Biochemist: This site mixes exposed hydrophobic side chains with acidic ones, so how does a binder cover the former without stranding the latter away from water? The target is an AsnC/Lrp ligand binding domain-containing transcription regulator from Alphaproteobacteria, and the binder is a 94-residue miniprotein.

Target sequence: MQFFIFIRCKPGKTTEVGLSMVKKRLKEVQEIHSISGDWDLMVRALVTPRGVEADFESNVMETLLADQWDNVVRTQTIIGYRVFNPEDSFVE

Starting binder: SKEEEEFIKFLEDEFDMDEYKRLYKELKENPENLTREQIEEILQKAVSDYNRVTNYSGVVYKKFGKDTKAYKKKLEYLEALFKIVFVAAELLRQ

Predicted complex (target, then binder):
Amino acid sequence: MQFFIFIRCKPGKTTEVGLSMVKKRLKEVQEIHSISGDWDLMVRALVTPRGVEADFESNVMETLLADQWDNVVRTQTIIGYRVFNPEDSFVE
Amino acid sequence: SKEEEEFIKFLEDEFDMDEYKRLYKELKENPENLTREQIEEILQKAVSDYNRVTNYSGVVYKKFGKDTKAYKKKLEYLEALFKIVFVAAELLRQ
Repeated sequence: MQFFIFIRCKPGKTTEVGLSMVKKRLKEVQEIHSISGDWDLMVRALVTPRGVEADFESNVMETLLADQWDNVVRTQTIIGYRVFNPEDSFVE
Repeated sequence: SKEEEEFIKFLEDEFDMDEYKRLYKELKENPENLTREQIEEILQKAVSDYNRVTNYSGVVYKKFGKDTKAYKKKLEYLEALFKIVFVAAELLRQ
């Protein structure tokens, strides 16, 4: 299951927030992008079920942004649960 | 603190932990009793509530800090909601 985490940053803070998130080195984070439009950053995280704990997923956002909340205006998370791959076009 | 207790009461009034536990159990144990449309509705509502709870993260972190009762309570709601989101999304992926 994938999380697409959109982040709106305060003016001039996007690079600082992006670099801070990279430095967290969360294994679940696949990509972090600066984007155009109503959002400034997009994080793609791959979330899998693990053990008993509320996995890192309940903490992914908190860990990614723990020291950056002053620079973040708002976030929105979108769930991707189906991936359409080129391989899917070969299944009849 | 009194402020922490008031915030925890707010969470309990705004978000229904007992309903989240019931939905998770139904999705996990009896998914065949739900239509695909019903599972989609549960997923959409759970994601909406997840984003609403997450929007308090900045305020909770700054006002109370991590390792506080209020912060941990917020995480309990995020965990409950994530469990619904994960199971519902997996059912719809199939």

Structural biologist: The binder faces it with helices 3 and 4. Every structure and binding outcome here is computed rather than measured.

Biochemist: The first mutation is p.Tyr61His, in helix 3, where the tyrosine rests against target Ala66 and Trp69. What happens?

Structural biologist: It scores above the start and becomes the parent sequence. Histidine keeps the Trp69 contact and hydrogen-bonds to target Glu62, so a smaller polar ring probably suits this mixed aromatic and acidic spot.

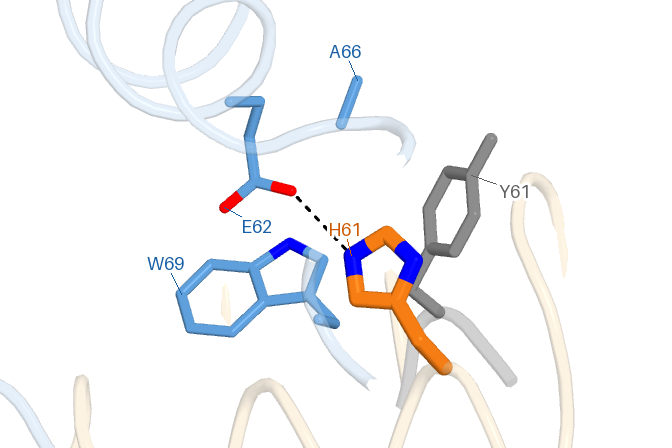
The p.Tyr61His mutation beside target Glu62, Ala66 and Trp69, with the old side chain gray, the new one orange and target residues blue. Each close-up shows one of several predicted models, with close polar atoms joined by dashes; some don't hold up in repeat predictions, and the text doesn't count them.

Biochemist: In helix 4, Ala89 touches target Met1 and Tyr81. What about p.Ala89Leu?

Structural biologist: That scores below the parent sequence. Leucine meets the same partners, but the binder shifts and its Asn51 loses a hydrogen bond to the backbone of target Thr77. There may be too little room for leucine.

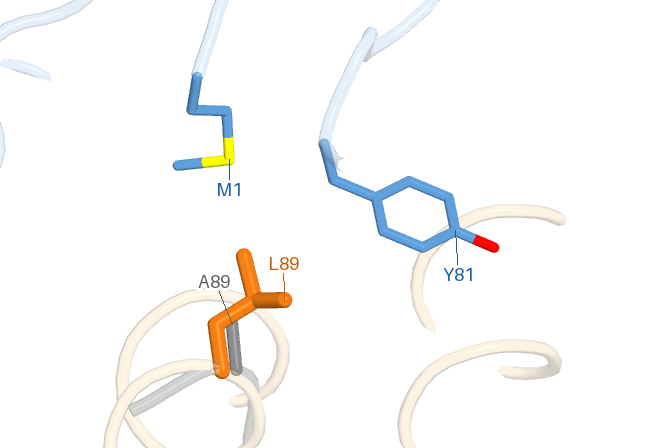
The p.Ala89Leu mutation near target Met1 and Tyr81, with the old binder laid onto the new pose.

Biochemist: One turn away, Phe86 covers target Met1, Val47, Thr48 and Pro49. How does p.Phe86Tyr fare?

Structural biologist: It scores about level, so the parent sequence stays. Tyrosine keeps those contacts and hydrogen-bonds to the Thr48 backbone, perhaps just repaying the cost of taking its hydroxyl out of water.

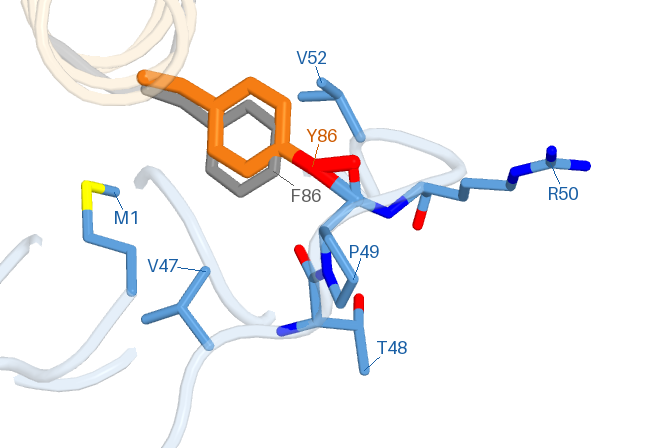
The p.Phe86Tyr mutation with target Met1, Val47, Thr48 and Pro49.

Biochemist: Next come p.Tyr50Val and p.Phe82Arg. Tyr50, in helix 3, hydrogen-bonds to target Glu57 and touches Thr77; Phe82, in helix 4, nestles against target Phe3, Val47 and Phe56.

Structural biologist: The pair is far inferior by the score. Valine only grazes Glu57, while arginine leaves Phe3 and Val47 and hydrogen-bonds to target Ser58. Losing either ring could be responsible.

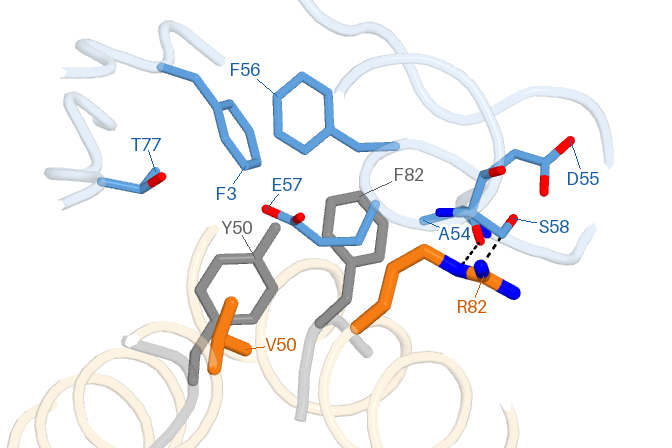
The p.Tyr50Val and p.Phe82Arg mutations with target Phe3, Phe56, Glu57, Ser58 and Thr77.

Biochemist: And p.Lys62Arg? That helix 3 lysine only brushes target Asp70.

Structural biologist: The score is essentially unchanged, and lysine stays. Arginine forms a salt bridge with Asp70, but at the edge of an interface, water probably competes well for both charges.

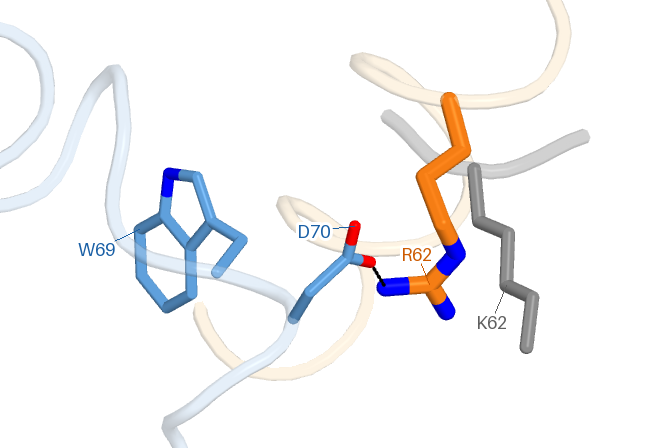
The p.Lys62Arg mutation near target Trp69 and Asp70.

Biochemist: Now take p.His61Gln, p.Glu79Ala, p.Phe86Ser and p.Ala89Pro together. His61, Phe86 and Ala89 have the partners already described; Glu79, in helix 4, skims target Ala54, Asp55, Glu57 and Ser58.

Structural biologist: This scores far below the parent sequence. Gln61 hydrogen-bonds to target Trp69 instead of Glu62, Ala79 touches Ala54, Ser86 keeps only Pro49, and Pro89 only Tyr81. The missing ring and a proline within a helix are both plausible causes.

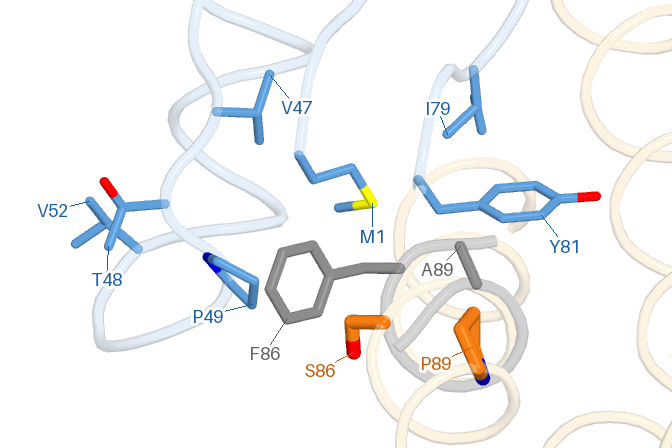
The p.Phe86Ser and p.Ala89Pro mutations with target Met1, Val47, Pro49 and Tyr81.

Biochemist: What about p.Lys62Arg, p.Leu78Ala, p.Glu79Asn and p.Phe86Tyr? Leu78, in helix 4, leans on target Glu57, and the others start as before.

Structural biologist: Superior by the score, this set becomes the parent sequence. Arg62 touches target Asp70, Ala78 still meets Glu57, Asn79 grazes Asp55 and Ser58, and Tyr86 adds Val52. Removing a negative charge beside target acids may help. The arginine and tyrosine each change little alone, but no single mutation can take the credit.

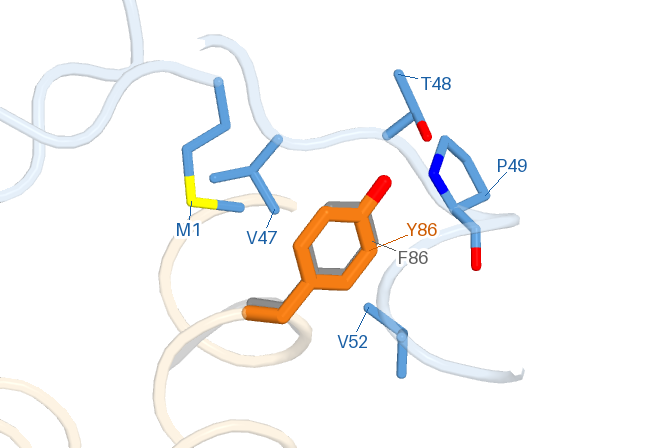
The p.Phe86Tyr mutation with target Met1, Val47, Pro49 and Val52.

Biochemist: Then comes p.Ser57Met with p.Arg62Lys. Ser57, in helix 3, hydrogen-bonds to target Glu62 and touches Trp69; Arg62 contacts target Asp70.

Structural biologist: Together they score below the parent sequence. Methionine touches both partners without the hydrogen bond, and lysine forms a salt bridge with Asp70. Since lysine and arginine score alike earlier, I suspect the greasy bulk beside a carboxylate.

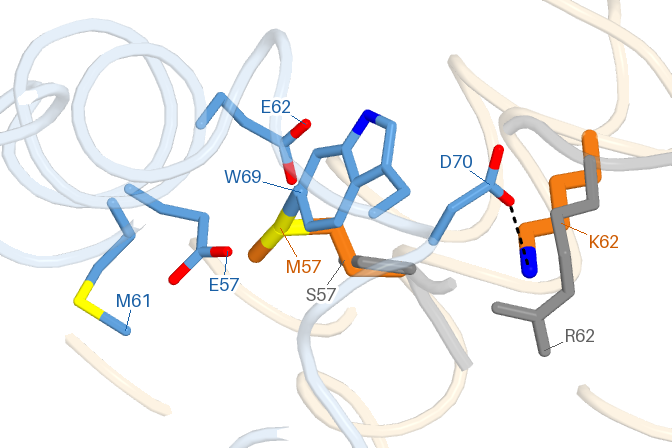
The p.Ser57Met and p.Arg62Lys mutations with target Glu62, Trp69 and Asp70.

Biochemist: How about p.Val47Ser and p.Arg93Ser? Binder Val47, in helix 3, makes glancing contact with target Thr77 and Ile79; Arg93, late in helix 4, lies against target Tyr81.

Structural biologist: The pair scores above the parent sequence and replaces it. Ser47 just reaches Thr77, and Ser93 keeps Tyr81. Elsewhere, binder Thr54 and Tyr71 gain hydrogen bonds to target Glu57 and Glu62, while binder Ser57 loses its own. Smaller side chains may let the helices settle, though the local contacts explain little.

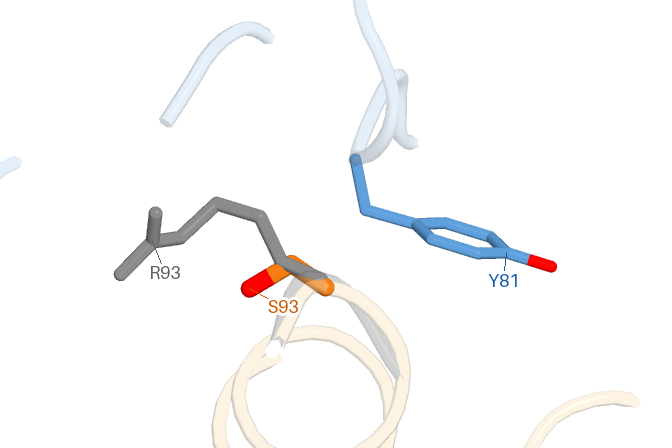
The p.Arg93Ser mutation beside target Tyr81.

Biochemist: Consider p.Asn55Leu, p.Leu75Gly, p.Phe82Trp and p.Tyr86Ala. Asn55, in helix 3, touches target Arg74 and hydrogen-bonds to the Thr75 backbone; Leu75, in helix 4, contacts target Glu57 and Glu62. Phe82 and Tyr86 cover the hydrophobic patch around target Phe3 and Val47.

Structural biologist: By the score, that is far inferior. Leu55 loses the hydrogen bond, Gly75 hardly reaches the target, and Ala86 retains only Val52. Trp82 trades target Val47 for Thr77 and Ile79. Lost packing probably contributes, and glycine may weaken the helix.

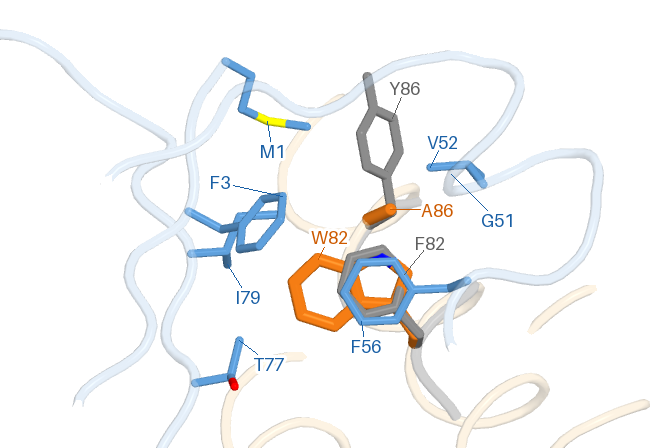
The p.Phe82Trp and p.Tyr86Ala mutations with target Met1, Phe3, Val52, Phe56 and Ile79.

Biochemist: Leu92, near the end of helix 4, sits against target Tyr81. What does p.Leu92Ser do?

Structural biologist: It scores below the parent sequence. Serine still touches Tyr81, but presumably offers its ring less nonpolar surface.

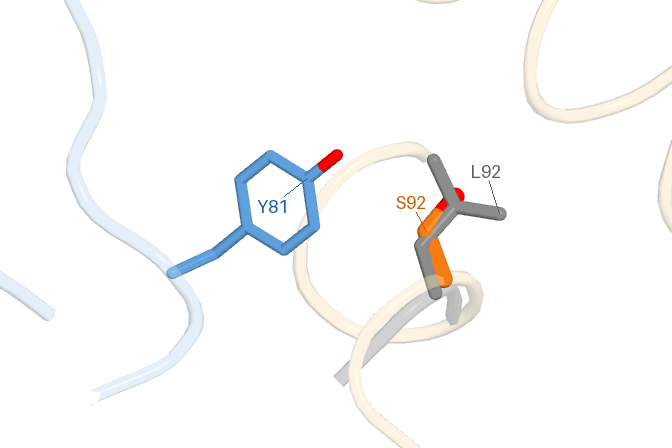
The p.Leu92Ser mutation beside target Tyr81.

Biochemist: Next are p.Leu43Ile, p.Asn79Thr, p.Val85Ala and p.Tyr86Glu. Leu43, in helix 3, touches target Tyr81, and Val85, in helix 4, target Ile79. Asn79 now hydrogen-bonds to target Ser58 and the Glu57 backbone, and Tyr86 to the target Val47 backbone while covering its surroundings.

Structural biologist: The combination scores far below the parent sequence. The binder shifts; Ile43 keeps Tyr81, but Thr79, Ala85 and Glu86 make only faint contacts. A carboxylate facing hydrophobic surface is a likely cost, alongside the lost hydrogen bonds.

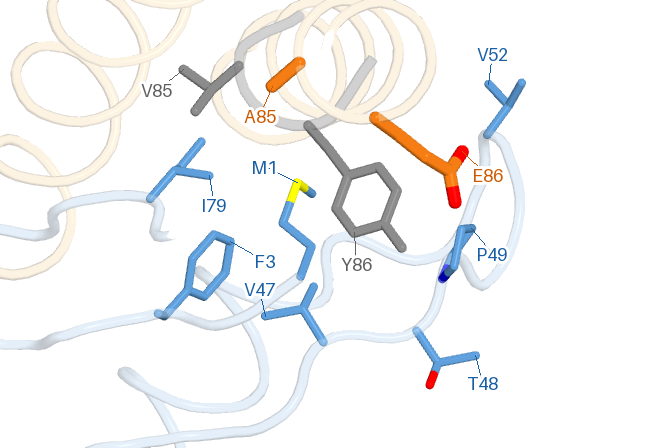
The p.Val85Ala and p.Tyr86Glu mutations with target Met1, Val47, Pro49 and Ile79.

Biochemist: And p.Phe82Glu with p.Leu92Met? Phe82 contacts target Phe3, Val47 and Phe56, and Leu92 target Tyr81.

Structural biologist: This variant is far inferior by the score. The binder moves, Glu82 gives up Val47 and hydrogen-bonds to the backbone of target Asp55 and Phe56, and Met92 has no lasting contact. Both mutations appear to sacrifice hydrophobic packing.

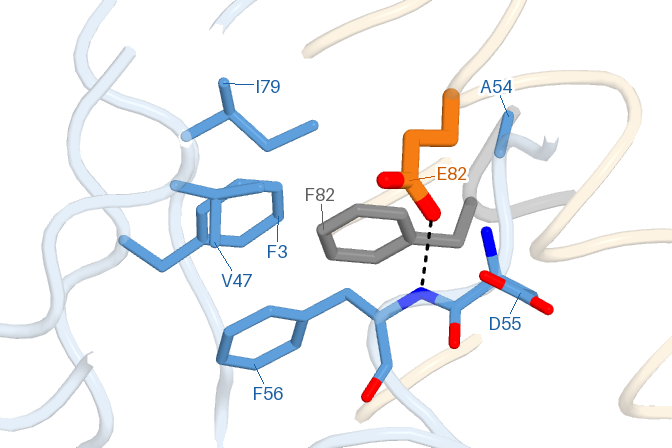
The p.Phe82Glu mutation with target Phe3, Val47, Asp55 and Phe56.

Biochemist: What about p.Phe82Arg alone, replacing that same ring against target Phe3, Val47 and Phe56?

Structural biologist: It scores far below the parent sequence. Arginine loses Val47 but gains a salt bridge with target Glu57 and hydrogen bonds to the backbone of Gly51 and Glu53. Binder Lys74 loses its own bridge to Glu57. New polar bonds apparently cannot replace a well-fitted nonpolar ring.

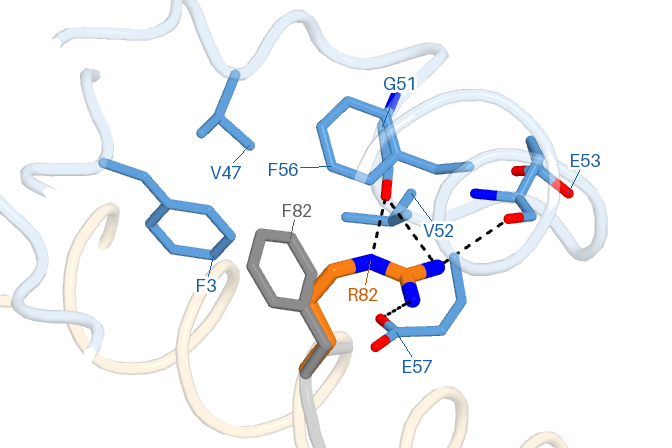
The p.Phe82Arg mutation with target Phe3, Val47, Phe56 and Glu57.

Biochemist: Now take p.His61Phe, p.Phe82Trp, p.Tyr86Ser and p.Ala89Gly. His61 hydrogen-bonds to target Glu62 and Trp69, Phe82 and Tyr86 cover the hydrophobic patch, and Ala89 meets target Ile79 and Tyr81.

Structural biologist: The score puts this far below the parent sequence. Phe61 touches Trp69 without hydrogen bonds, Trp82 again loses target Val47, Ser86 holds only Val52, and Gly89 scarcely makes contact. Tryptophan only appears alongside a stripped position 86, so its own effect remains unclear.

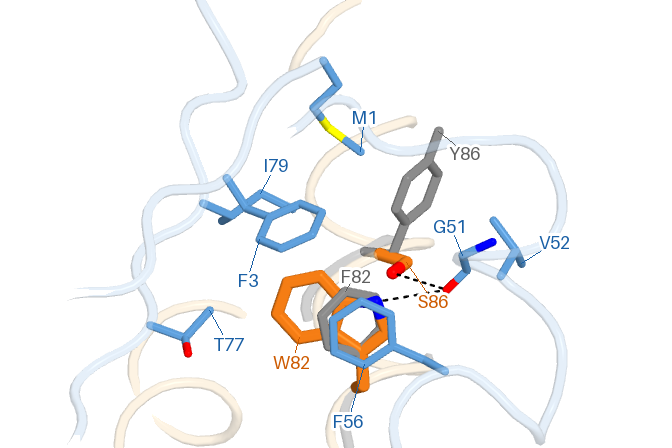
The p.Phe82Trp and p.Tyr86Ser mutations with target Met1, Phe3, Val52 and Phe56.

Biochemist: How do p.Tyr86Val and p.Ser93Thr fare? Tyr86 spans target Met1, Phe3, Val47, Thr48, Pro49 and Val52; Ser93 touches target Tyr81.

Structural biologist: They are far inferior by the score. Threonine keeps Tyr81, whereas valine reaches only Met1 and Val52. That suggests position 86 needs a ring's breadth as well as hydrophobicity, although the mutations are not separated.

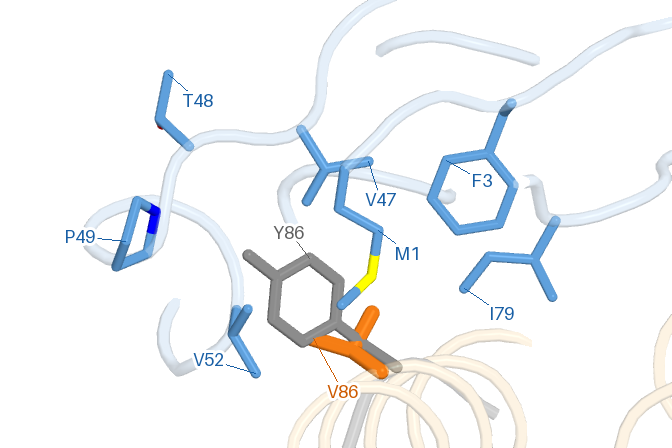
The p.Tyr86Val mutation with target Met1, Phe3, Val47, Pro49 and Val52.

Biochemist: Lys74, in helix 4, forms salt bridges with target Glu57 and Glu62. What follows from p.Lys74Ala?

Structural biologist: That variant scores far below the parent sequence. Alanine makes no stable contact, and binder Thr54 and His61 lose their hydrogen bonds to those glutamates. The lysine probably offsets their charge and organizes the surrounding polar network.

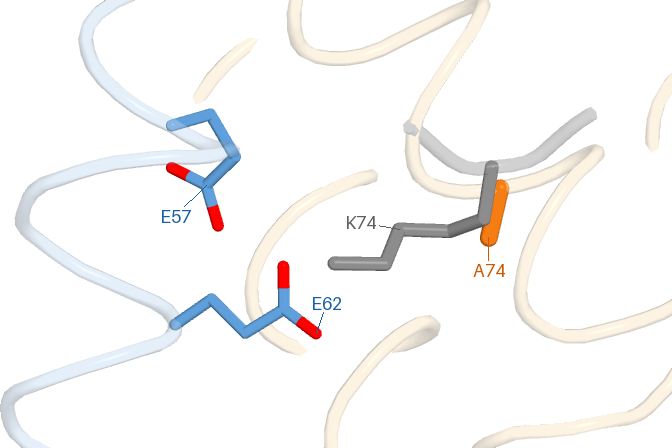
The p.Lys74Ala mutation with target Glu57 and Glu62.

Biochemist: Which design comes out best overall?

Structural biologist: The parent sequence from round nine, carrying p.Val47Ser, p.Tyr61His, p.Lys62Arg, p.Leu78Ala, p.Glu79Asn, p.Phe86Tyr and p.Arg93Ser. It scores far above the start, and its interface is predicted with confidence.

Final binder: SKEEEEFIKFLEDEFDMDEYKRLYKELKENPENLTREQIEEILQKASSDYNRVTNYSGVVHRKFGKDTKAYKKKLEYANALFKIVYVAAELLSQ

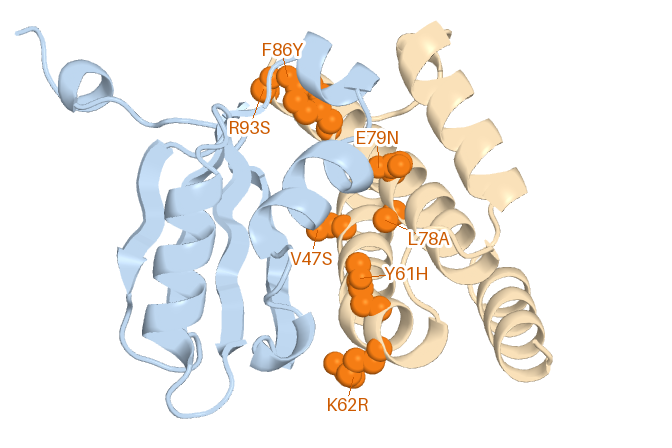
The final complex, with the target pale blue, the binder pale orange and side chains that differ from the start as orange spheres.

Biochemist: So what does this target want from a binder?

Structural biologist: The predictions favor aromatic cover for the hydrophobic patch: binder Phe82 against target Phe3, Val47 and Phe56, and tyrosine or phenylalanine at 86 over target Met1 and Pro49. Near target Tyr81, they favor a small alanine at 89 and leucine at 92.

For the acidic region, they favor binder Lys74 between target Glu57 and Glu62, with His61 donating a hydrogen bond nearby. Binder Tyr50 and Asn79 add hydrogen bonds, and Asn51 and Asn55 hold the backbone of the target strand, though none of these is tested alone.

They disfavor charge at 82, small or charged residues at 86, leucine's bulk at 89 and losing the lysine at 74. An extra salt bridge or hydrogen bond does not by itself improve predicted binding, least of all when it costs hydrophobic packing.